Mutating a nanobody against a Hydrogenimonas beta-lactamase

Target, a beta-lactamase from Hydrogenimonas: MEEKQYTLDEAIELYENEKYEESLKALKQHKKNAEAQYYLGMIYYEGFGVEKDIETAKYWFKRASRQGSLDGEYMLLCCEGNTTSCCKA

Starting nanobody (VHH), numbered sequentially like the target: EVQLVESGGGVVQPGGSLRLSCAASGFPFRLLTMYWYRQAAGIERELIARIRYRGKTDYVDSVKGRFTISRDNSENTMYLQMNSLRAEDTGLYYCAKRKSSRSEDGEYIWGQGTLVTVSS

A model of the two together, with the target as the first chain:
Amino acid sequence: MEEKQYTLDEAIELYENEKYEESLKALKQHKKNAEAQYYLGMIYYEGFGVEKDIETAKYWFKRASRQGSLDGEYMLLCCEGNTTSCCKA
Amino acid sequence: EVQLVESGGGVVQPGGSLRLSCAASGFPFRLLTMYWYRQAAGIERELIARIRYRGKTDYVDSVKGRFTISRDNSENTMYLQMNSLRAEDTGLYYCAKRKSSRSEDGEYIWGQGTLVTVSS
């Protein structure tokens, strides 16, 4: 079976249009990119098109954080239970 | 627990303006896309605007240029500024957030709605 190739921008647009299963496939083609890692984390954290999986979300957020993603760092803290205030400003 | 509370609806004359608010809690608001839908009597809810995680906005053609969606991440609040209101804008206005689901089929968490009536 031939696999479609996605740019990063296409992967993110799929996510933003709620095409989460396809977005997941597309984002996995960009596993080294911090922005893609952030979106992978969000898919598993929220359970968008997949079963919610906090440990997998933490893995991706940690990778994004190591590359300077501030939103990845914030979400990693949420996943670690250090802040029940994930919903605070 | 995710909570969405709309406010700001009312009765206005055609050509008038209203500003709706959606107070959000129980989720990382600033990191998620938020939506405004409306529902006229006898019609299914329709998407009218969305505001994405990074602030990009999208509108249906019928409200473009008249409505402005915005968000204040420090207050966990989304807004809909509605100008040049018309009778066809009458309806119940809902804010919404995508719900967790294994399915791609869109399930949303809704507020209670706020009523907008445009009449003389």

Nothing here was measured experimentally; all structures and binding effects were computational predictions.

The first variant carried p.Arg98Lys and p.Ser101His in the binder's CDR3 loop, and its predicted affinity fell far below that of the starting design. Arg98 had formed a salt bridge with target Glu18 and lain against target Tyr20 and Phe48, while Ser101 had made backbone hydrogen bonds with target Gly47 and Gly49. The variant could not be placed reliably on the target, and neither mutation could be blamed alone. The starting design remained the running best.

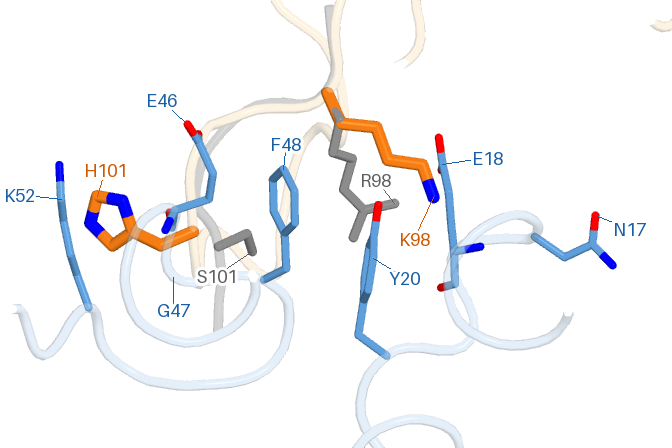
Mutations p.Arg98Lys and p.Ser101His are laid onto the earlier pose, with old side chains gray, new ones orange and target residues, including Glu18, Tyr20 and Gly47, blue. In every panel, a dashed line is a polar contact in that particular model; the text counts only contacts that most of the models share.

With p.Arg102Ile, modelled target engagement was greatly reduced relative to the running best. This CDR3 arginine had rested against target Val50 and Glu51. No dependable pose emerged for the variant, but a long, positive side chain may have suited the neighbouring glutamate better than a branched hydrocarbon did.

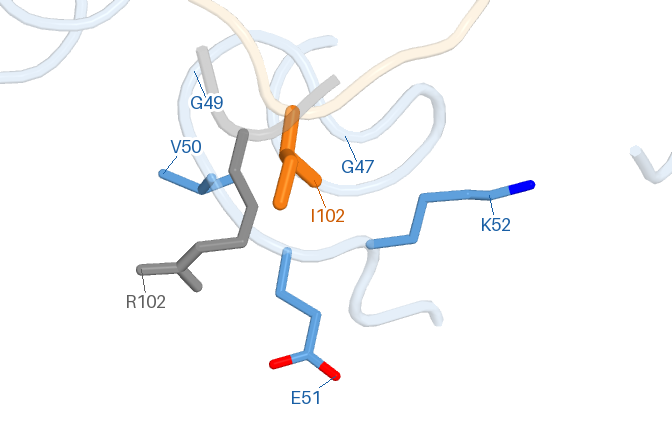
Mutation p.Arg102Ile is shown with target Val50 and Glu51.

Together, p.Phe29Ile in CDR1 and p.Arg52Thr in CDR2 were predicted to strengthen binding. Position 29 had no stable target contact before or after. Arg52 had formed salt bridges with target Glu13 and Glu16, whereas Thr52 hydrogen-bonded to Glu16 and still packed against it. Elsewhere, binder Arg54 gained a salt bridge with target Asp9 and contact with Ile12, and the backbone of binder Leu31 bonded to target Tyr38, although binder Pro28 and Leu32 lost some packing. The shorter threonine may have let the loops settle differently, but its contribution was not isolated. Both mutations were carried forward.

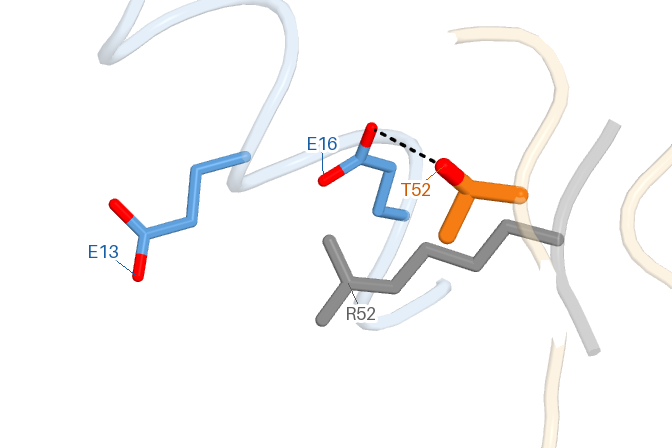
Mutation p.Arg52Thr is shown with target Glu13 and Glu16.

For p.Arg50Tyr with p.Thr52Tyr, predicted affinity went sharply down. Both CDR2 residues had hydrogen-bonded to target Glu16, Arg50 to its backbone, and Arg50 had also bonded to target Asn17. Two aromatic rings may have been too bulky beside this helix, although there was no trustworthy pose to confirm it.

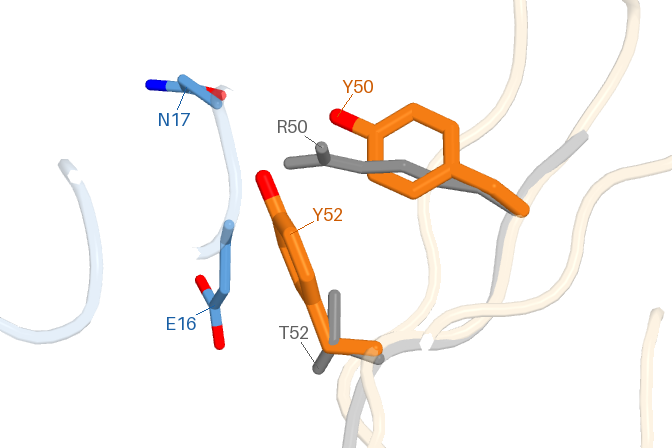
Mutations p.Arg50Tyr and p.Thr52Tyr are laid onto the earlier pose beside target Glu16 and Asn17.

The computed effect of p.Arg30Lys and p.Leu32Trp in CDR1 was a large reduction in target engagement. Arg30 had formed a salt bridge with target Asp71, and Leu32 had only grazed target Met42 and Glu46. The variant's placement was uncertain. Since lysine preserved the charge, its shorter reach or the bulk of tryptophan was a plausible cause.

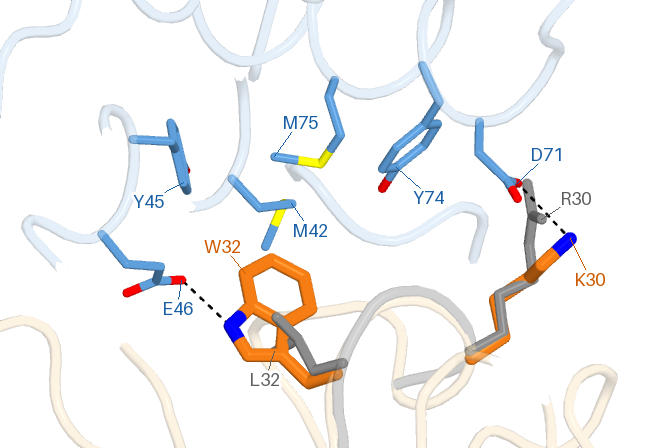
Mutations p.Arg30Lys and p.Leu32Trp appear with target Met42, Glu46 and Asp71.

Introducing p.Leu31Phe and p.Tyr108Asn into the binder was predicted to weaken binding severely. Leu31 in CDR1 had nestled among target Tyr38, Asp71 and Met75, and Tyr108 in CDR3 had hydrogen-bonded to target Glu18. Phenylalanine might have crowded the first site, or asparagine fallen short of the second, but the modelled complex was too uncertain to tell.

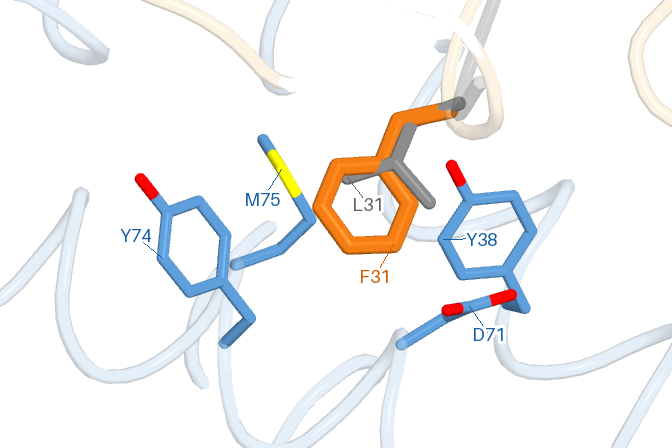
Mutation p.Leu31Phe is shown with target Tyr38, Asp71, Tyr74 and Met75.

The pair p.Arg54Ala and p.Arg98Gly sent predicted affinity far down. Arg54 in CDR2 had formed salt bridges with target Asp9 and Glu35, and Arg98 with target Glu18. No reliable pose remained, as might follow from stripping two positive side chains, along with their packing, from an acidic surface.

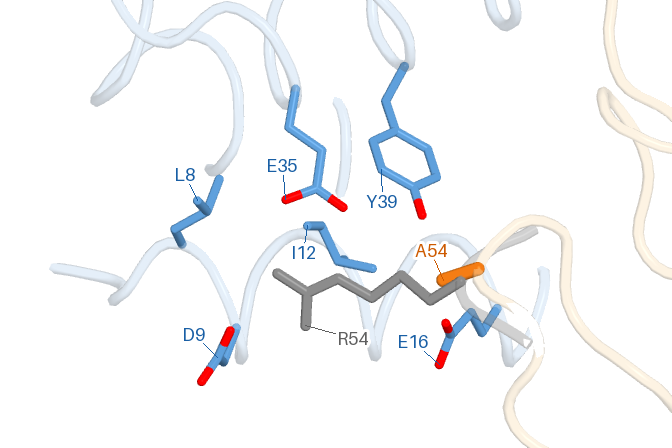
Mutation p.Arg54Ala is laid onto the earlier pose near target Asp9, Ile12 and Glu35.

With p.Pro28Met and p.Arg54His, modelled engagement was much poorer than in the running best. Pro28 in CDR1 had touched target Cys86, and Arg54 had lain against target Ile12 while pairing with its two acidic partners. Histidine, shorter and mostly uncharged, was probably a poor substitute, but the variant had no convincing pose and methionine could also have contributed.

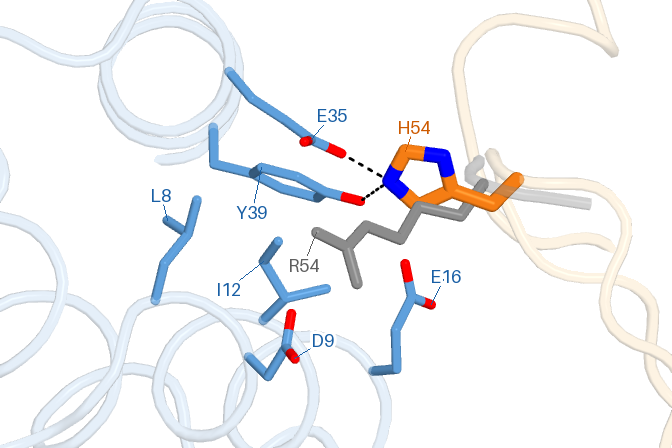
Mutation p.Arg54His is shown with target Asp9, Ile12 and Glu35.

The binder mutations p.Tyr53Arg in CDR2 and p.Lys99Arg in CDR3 were predicted to strengthen binding. Tyr53 had packed against target Tyr38, Tyr39 and Asp71, hydrogen-bonding to the aspartate. Arg53 kept the packing on both tyrosines, added a hydrogen bond to Tyr39 and formed salt bridges with target Glu35 and Asp71. Arginine suits such a site because its flat, charged tip can lie against rings while pairing with carboxylates. Position 99 merely brushed target Phe48 in either form, so the contacts pointed to position 53 without proving it responsible. Both mutations entered the running best.

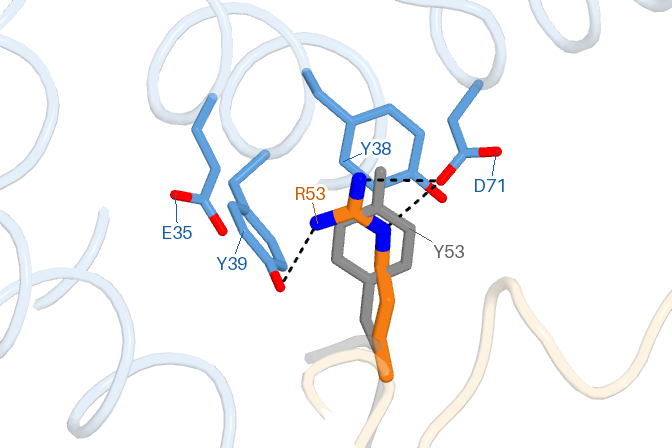
Mutation p.Tyr53Arg appears with target Glu35, Tyr38, Tyr39 and Asp71.

For p.Thr52Ile with p.Arg98Gln, predicted affinity went down. Ile52 still touched target Glu16 but lacked a hydroxyl to bond with it. Gln98 hydrogen-bonded to target Tyr15 and Tyr20 but lost the salt bridge with Glu18, which binder Arg99 took over. Salt bridges from binder Arg54 to target Asp9 and from binder Lys56 to target Glu13 also disappeared. The new contacts apparently did not repay these losses.

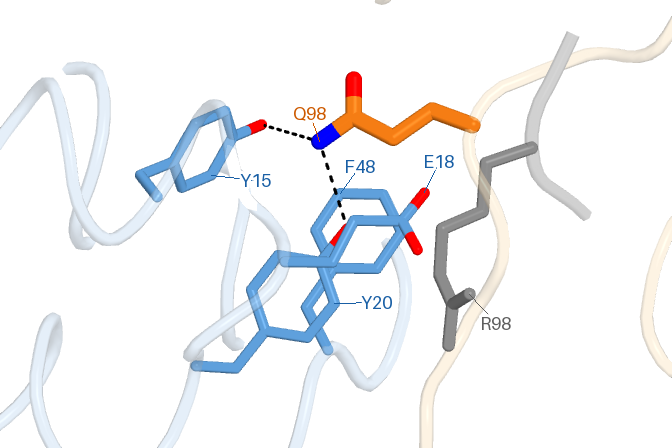
Mutation p.Arg98Gln is shown with target Tyr15, Glu18, Tyr20 and Phe48.

The combination of p.Ser100Met and p.Ser101Tyr greatly reduced computed engagement. Both CDR3 serines had hydrogen-bonded to target Glu46, Ser101 through the backbone. Met100 instead packed against target Glu46, Cys87 and Ala89, and Tyr101 bonded to target Lys52. The binder shifted, and its Arg98 lost packing against target Glu18 and Tyr20. The larger side chains seemed to find new partners at the expense of the existing fit.

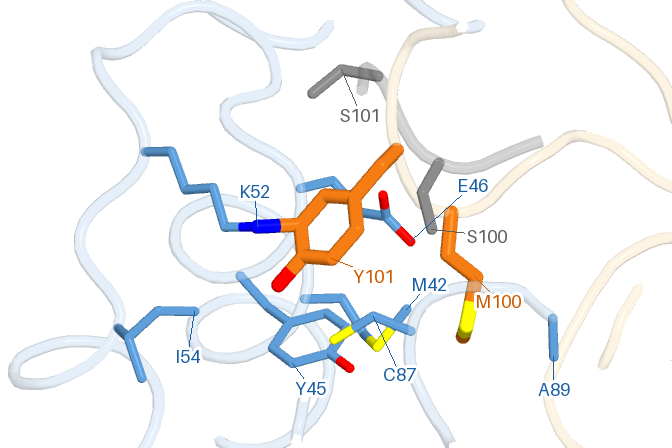
Mutations p.Ser100Met and p.Ser101Tyr appear near target Glu46, Lys52, Cys87 and Ala89, with the old binder laid onto the new pose.

Placing p.Arg98His and p.Tyr108Arg in the binder was expected to weaken binding. Both original residues had engaged target Glu18. In the altered pose, His98 touched target Ala89 instead, Arg108 found no lasting partner, and binder Tyr35 lost its own hydrogen bond to Glu18. The bond from binder Ser100 to target Glu46 went too. Dismantling the network around Glu18 was a likely cause of the decline.

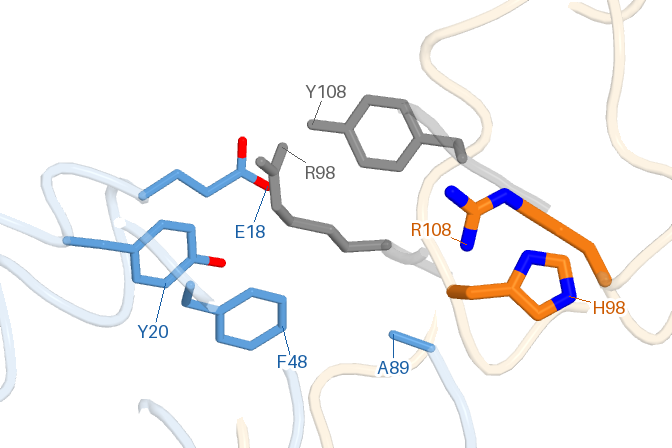
Mutations p.Arg98His and p.Tyr108Arg are shown with target Glu18, Tyr20, Phe48 and Ala89.

With p.Arg50Gly and p.Ser101Trp, predicted affinity dropped steeply. Gly50 kept none of the arginine's contacts with target Glu16 and Asn17, and Trp101 lay against target Ile54 in place of the serine's bonds to target Glu46 and Gly47. The binder moved, its Arg54 traded target Glu35 for Glu16, and its Ser100 lost the bond to Glu46. Either mutation could have driven the rearrangement.

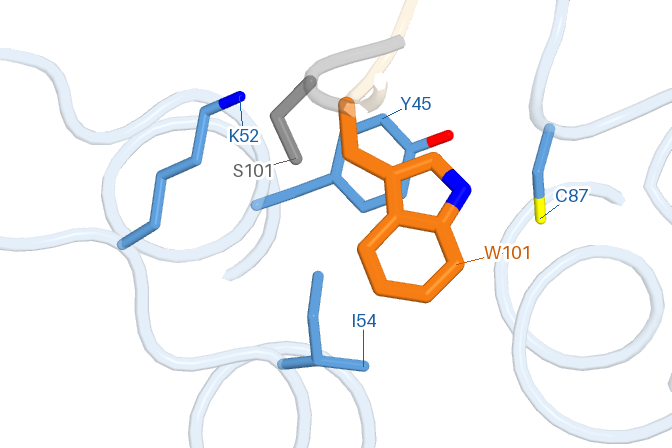
Mutation p.Ser101Trp appears near target Tyr45, Lys52 and Ile54, with the old binder laid onto the new pose.

The modelled effect of p.Leu31Tyr and p.Arg99Trp was far weaker engagement than in the running best. Leu31 had packed against target Asp71, Tyr74 and Met75, while Arg99 had scarcely reached target Phe48. No credible pose was found. As with phenylalanine, a ring at position 31 may have fitted poorly, although each had been accompanied by another mutation.

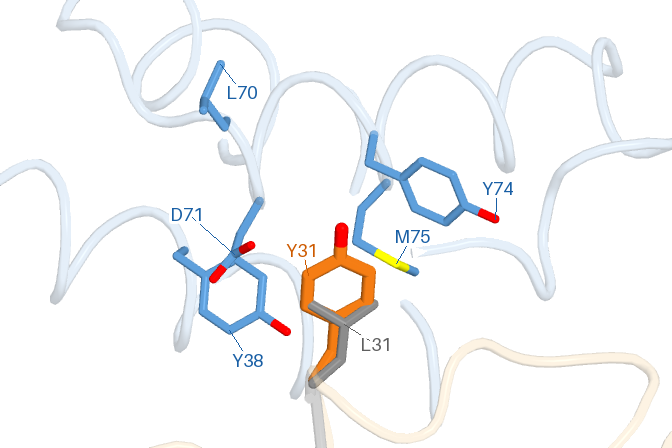
Mutation p.Leu31Tyr is shown with target Tyr38, Asp71, Tyr74 and Met75.

On its own, p.Pro28Leu in CDR1 was predicted to strengthen binding. In the running best, Pro28 had touched target Tyr74 and Ala89; leucine kept Tyr74 and reached target Cys87 and Lys88. The longer nonpolar side chain probably fitted better between the target's helix and terminal loop, outweighing a lost salt bridge between binder Lys56 and target Glu13. The mutation was carried forward.

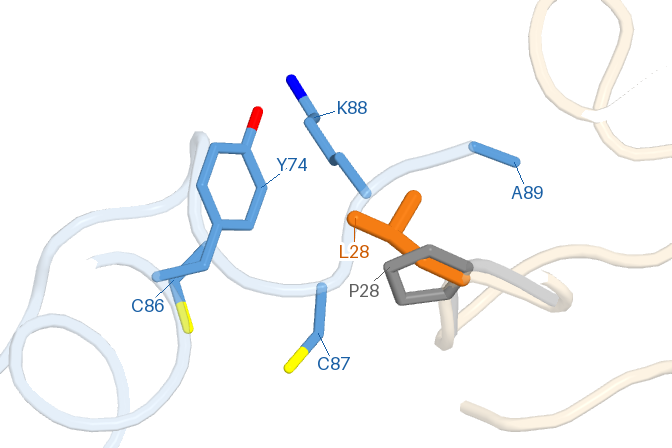
Mutation p.Pro28Leu appears with target Tyr74, Cys87, Lys88 and Ala89.

For p.Ser100His, predicted affinity went far down. Ser100 had hydrogen-bonded to target Glu46, whereas histidine only packed against target Glu46 and Lys52. Methionine had lost the same bond, and this single mutation suggested that a small, well-placed hydroxyl was worth more here than added contact surface.

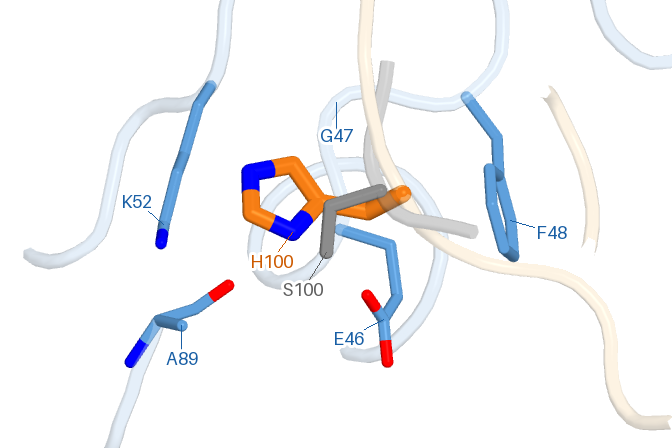
Mutation p.Ser100His is shown with target Glu46 and Lys52.

With p.Leu28Gln and p.Arg98Lys, computed engagement was comparable to the running best, which stayed unchanged. Gln28 still lay against target Tyr74 and Cys87, though not Lys88. Lys98 reproduced both the salt bridge with target Glu18 and the packing against Tyr20 and Phe48. This tolerance cast suspicion on p.Ser101His in the first variant, although the surrounding sequence had since changed.

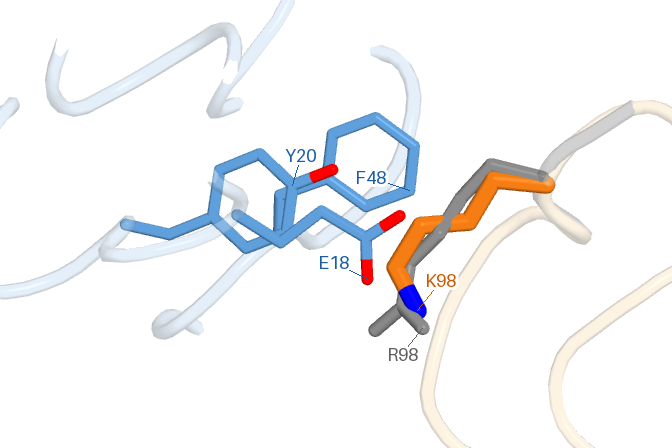
Mutation p.Arg98Lys appears with target Glu18, Tyr20 and Phe48.

The binder mutation p.Arg98Leu was predicted to weaken binding. Leucine still touched target Glu18 and Phe48, but lost the salt bridge and the contact with target Tyr20. Read alongside the other variants at position 98, this suggested that the site needed both length and a positive charge.

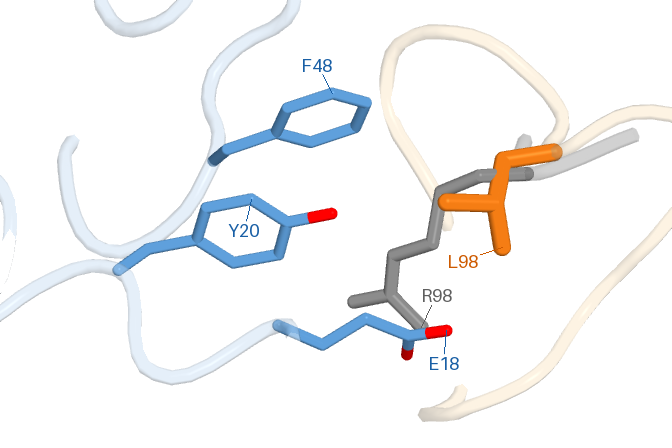
Mutation p.Arg98Leu is shown with target Glu18, Tyr20 and Phe48.

The best design overall carried p.Pro28Leu, p.Phe29Ile, p.Arg52Thr, p.Tyr53Arg and p.Lys99Arg. It was predicted to bind far better than the starting nanobody, with a confidently modelled interface.

Final sequence: EVQLVESGGGVVQPGGSLRLSCAASGFLIRLLTMYWYRQAAGIERELIARITRRGKTDYVDSVKGRFTISRDNSENTMYLQMNSLRAEDTGLYYCAKRRSSRSEDGEYIWGQGTLVTVSS

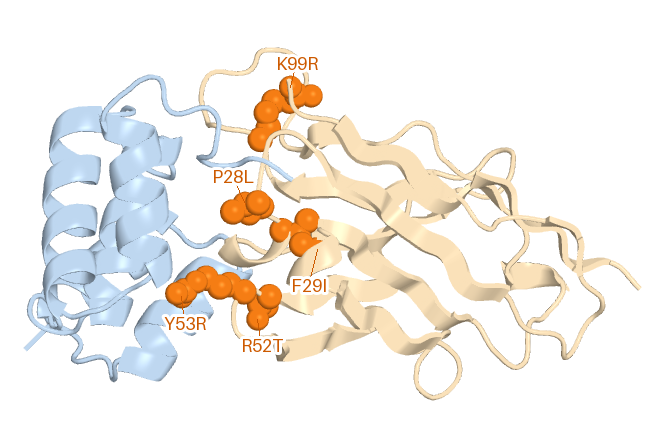
The whole final complex is shown with the target pale blue, the binder pale orange and the side chains that differ from the start as orange spheres.

The predictions favoured a binder that met this target's acidic residues with long, positive side chains. Binder Arg30 paired with target Asp71, Arg53 with Glu35 and Asp71, Arg54 with Asp9 and Glu16 in the final pose, and Arg98 with Glu18. Binder positions 53 and 98 also packed against aromatic rings, and lysine appeared acceptable at 98. Hydrogen bonds supported these pairs, from binder Arg50 to target Glu16 and Asn17, Thr52 to Glu16, Tyr35 and Tyr108 to Glu18, and Ser100 and the Ser101 backbone to Glu46.

The predictions also favoured small polar residues at binder positions 52, 100 and 101, and medium-sized packing residues such as leucine at 28 and 31. Single mutations argued against leucine at 98, histidine at 100 and isoleucine at 102. Paired mutations argued, less directly, against removing the arginines at 50 and 54, replacing Tyr108, or putting aromatic rings at 31, 52 and 101.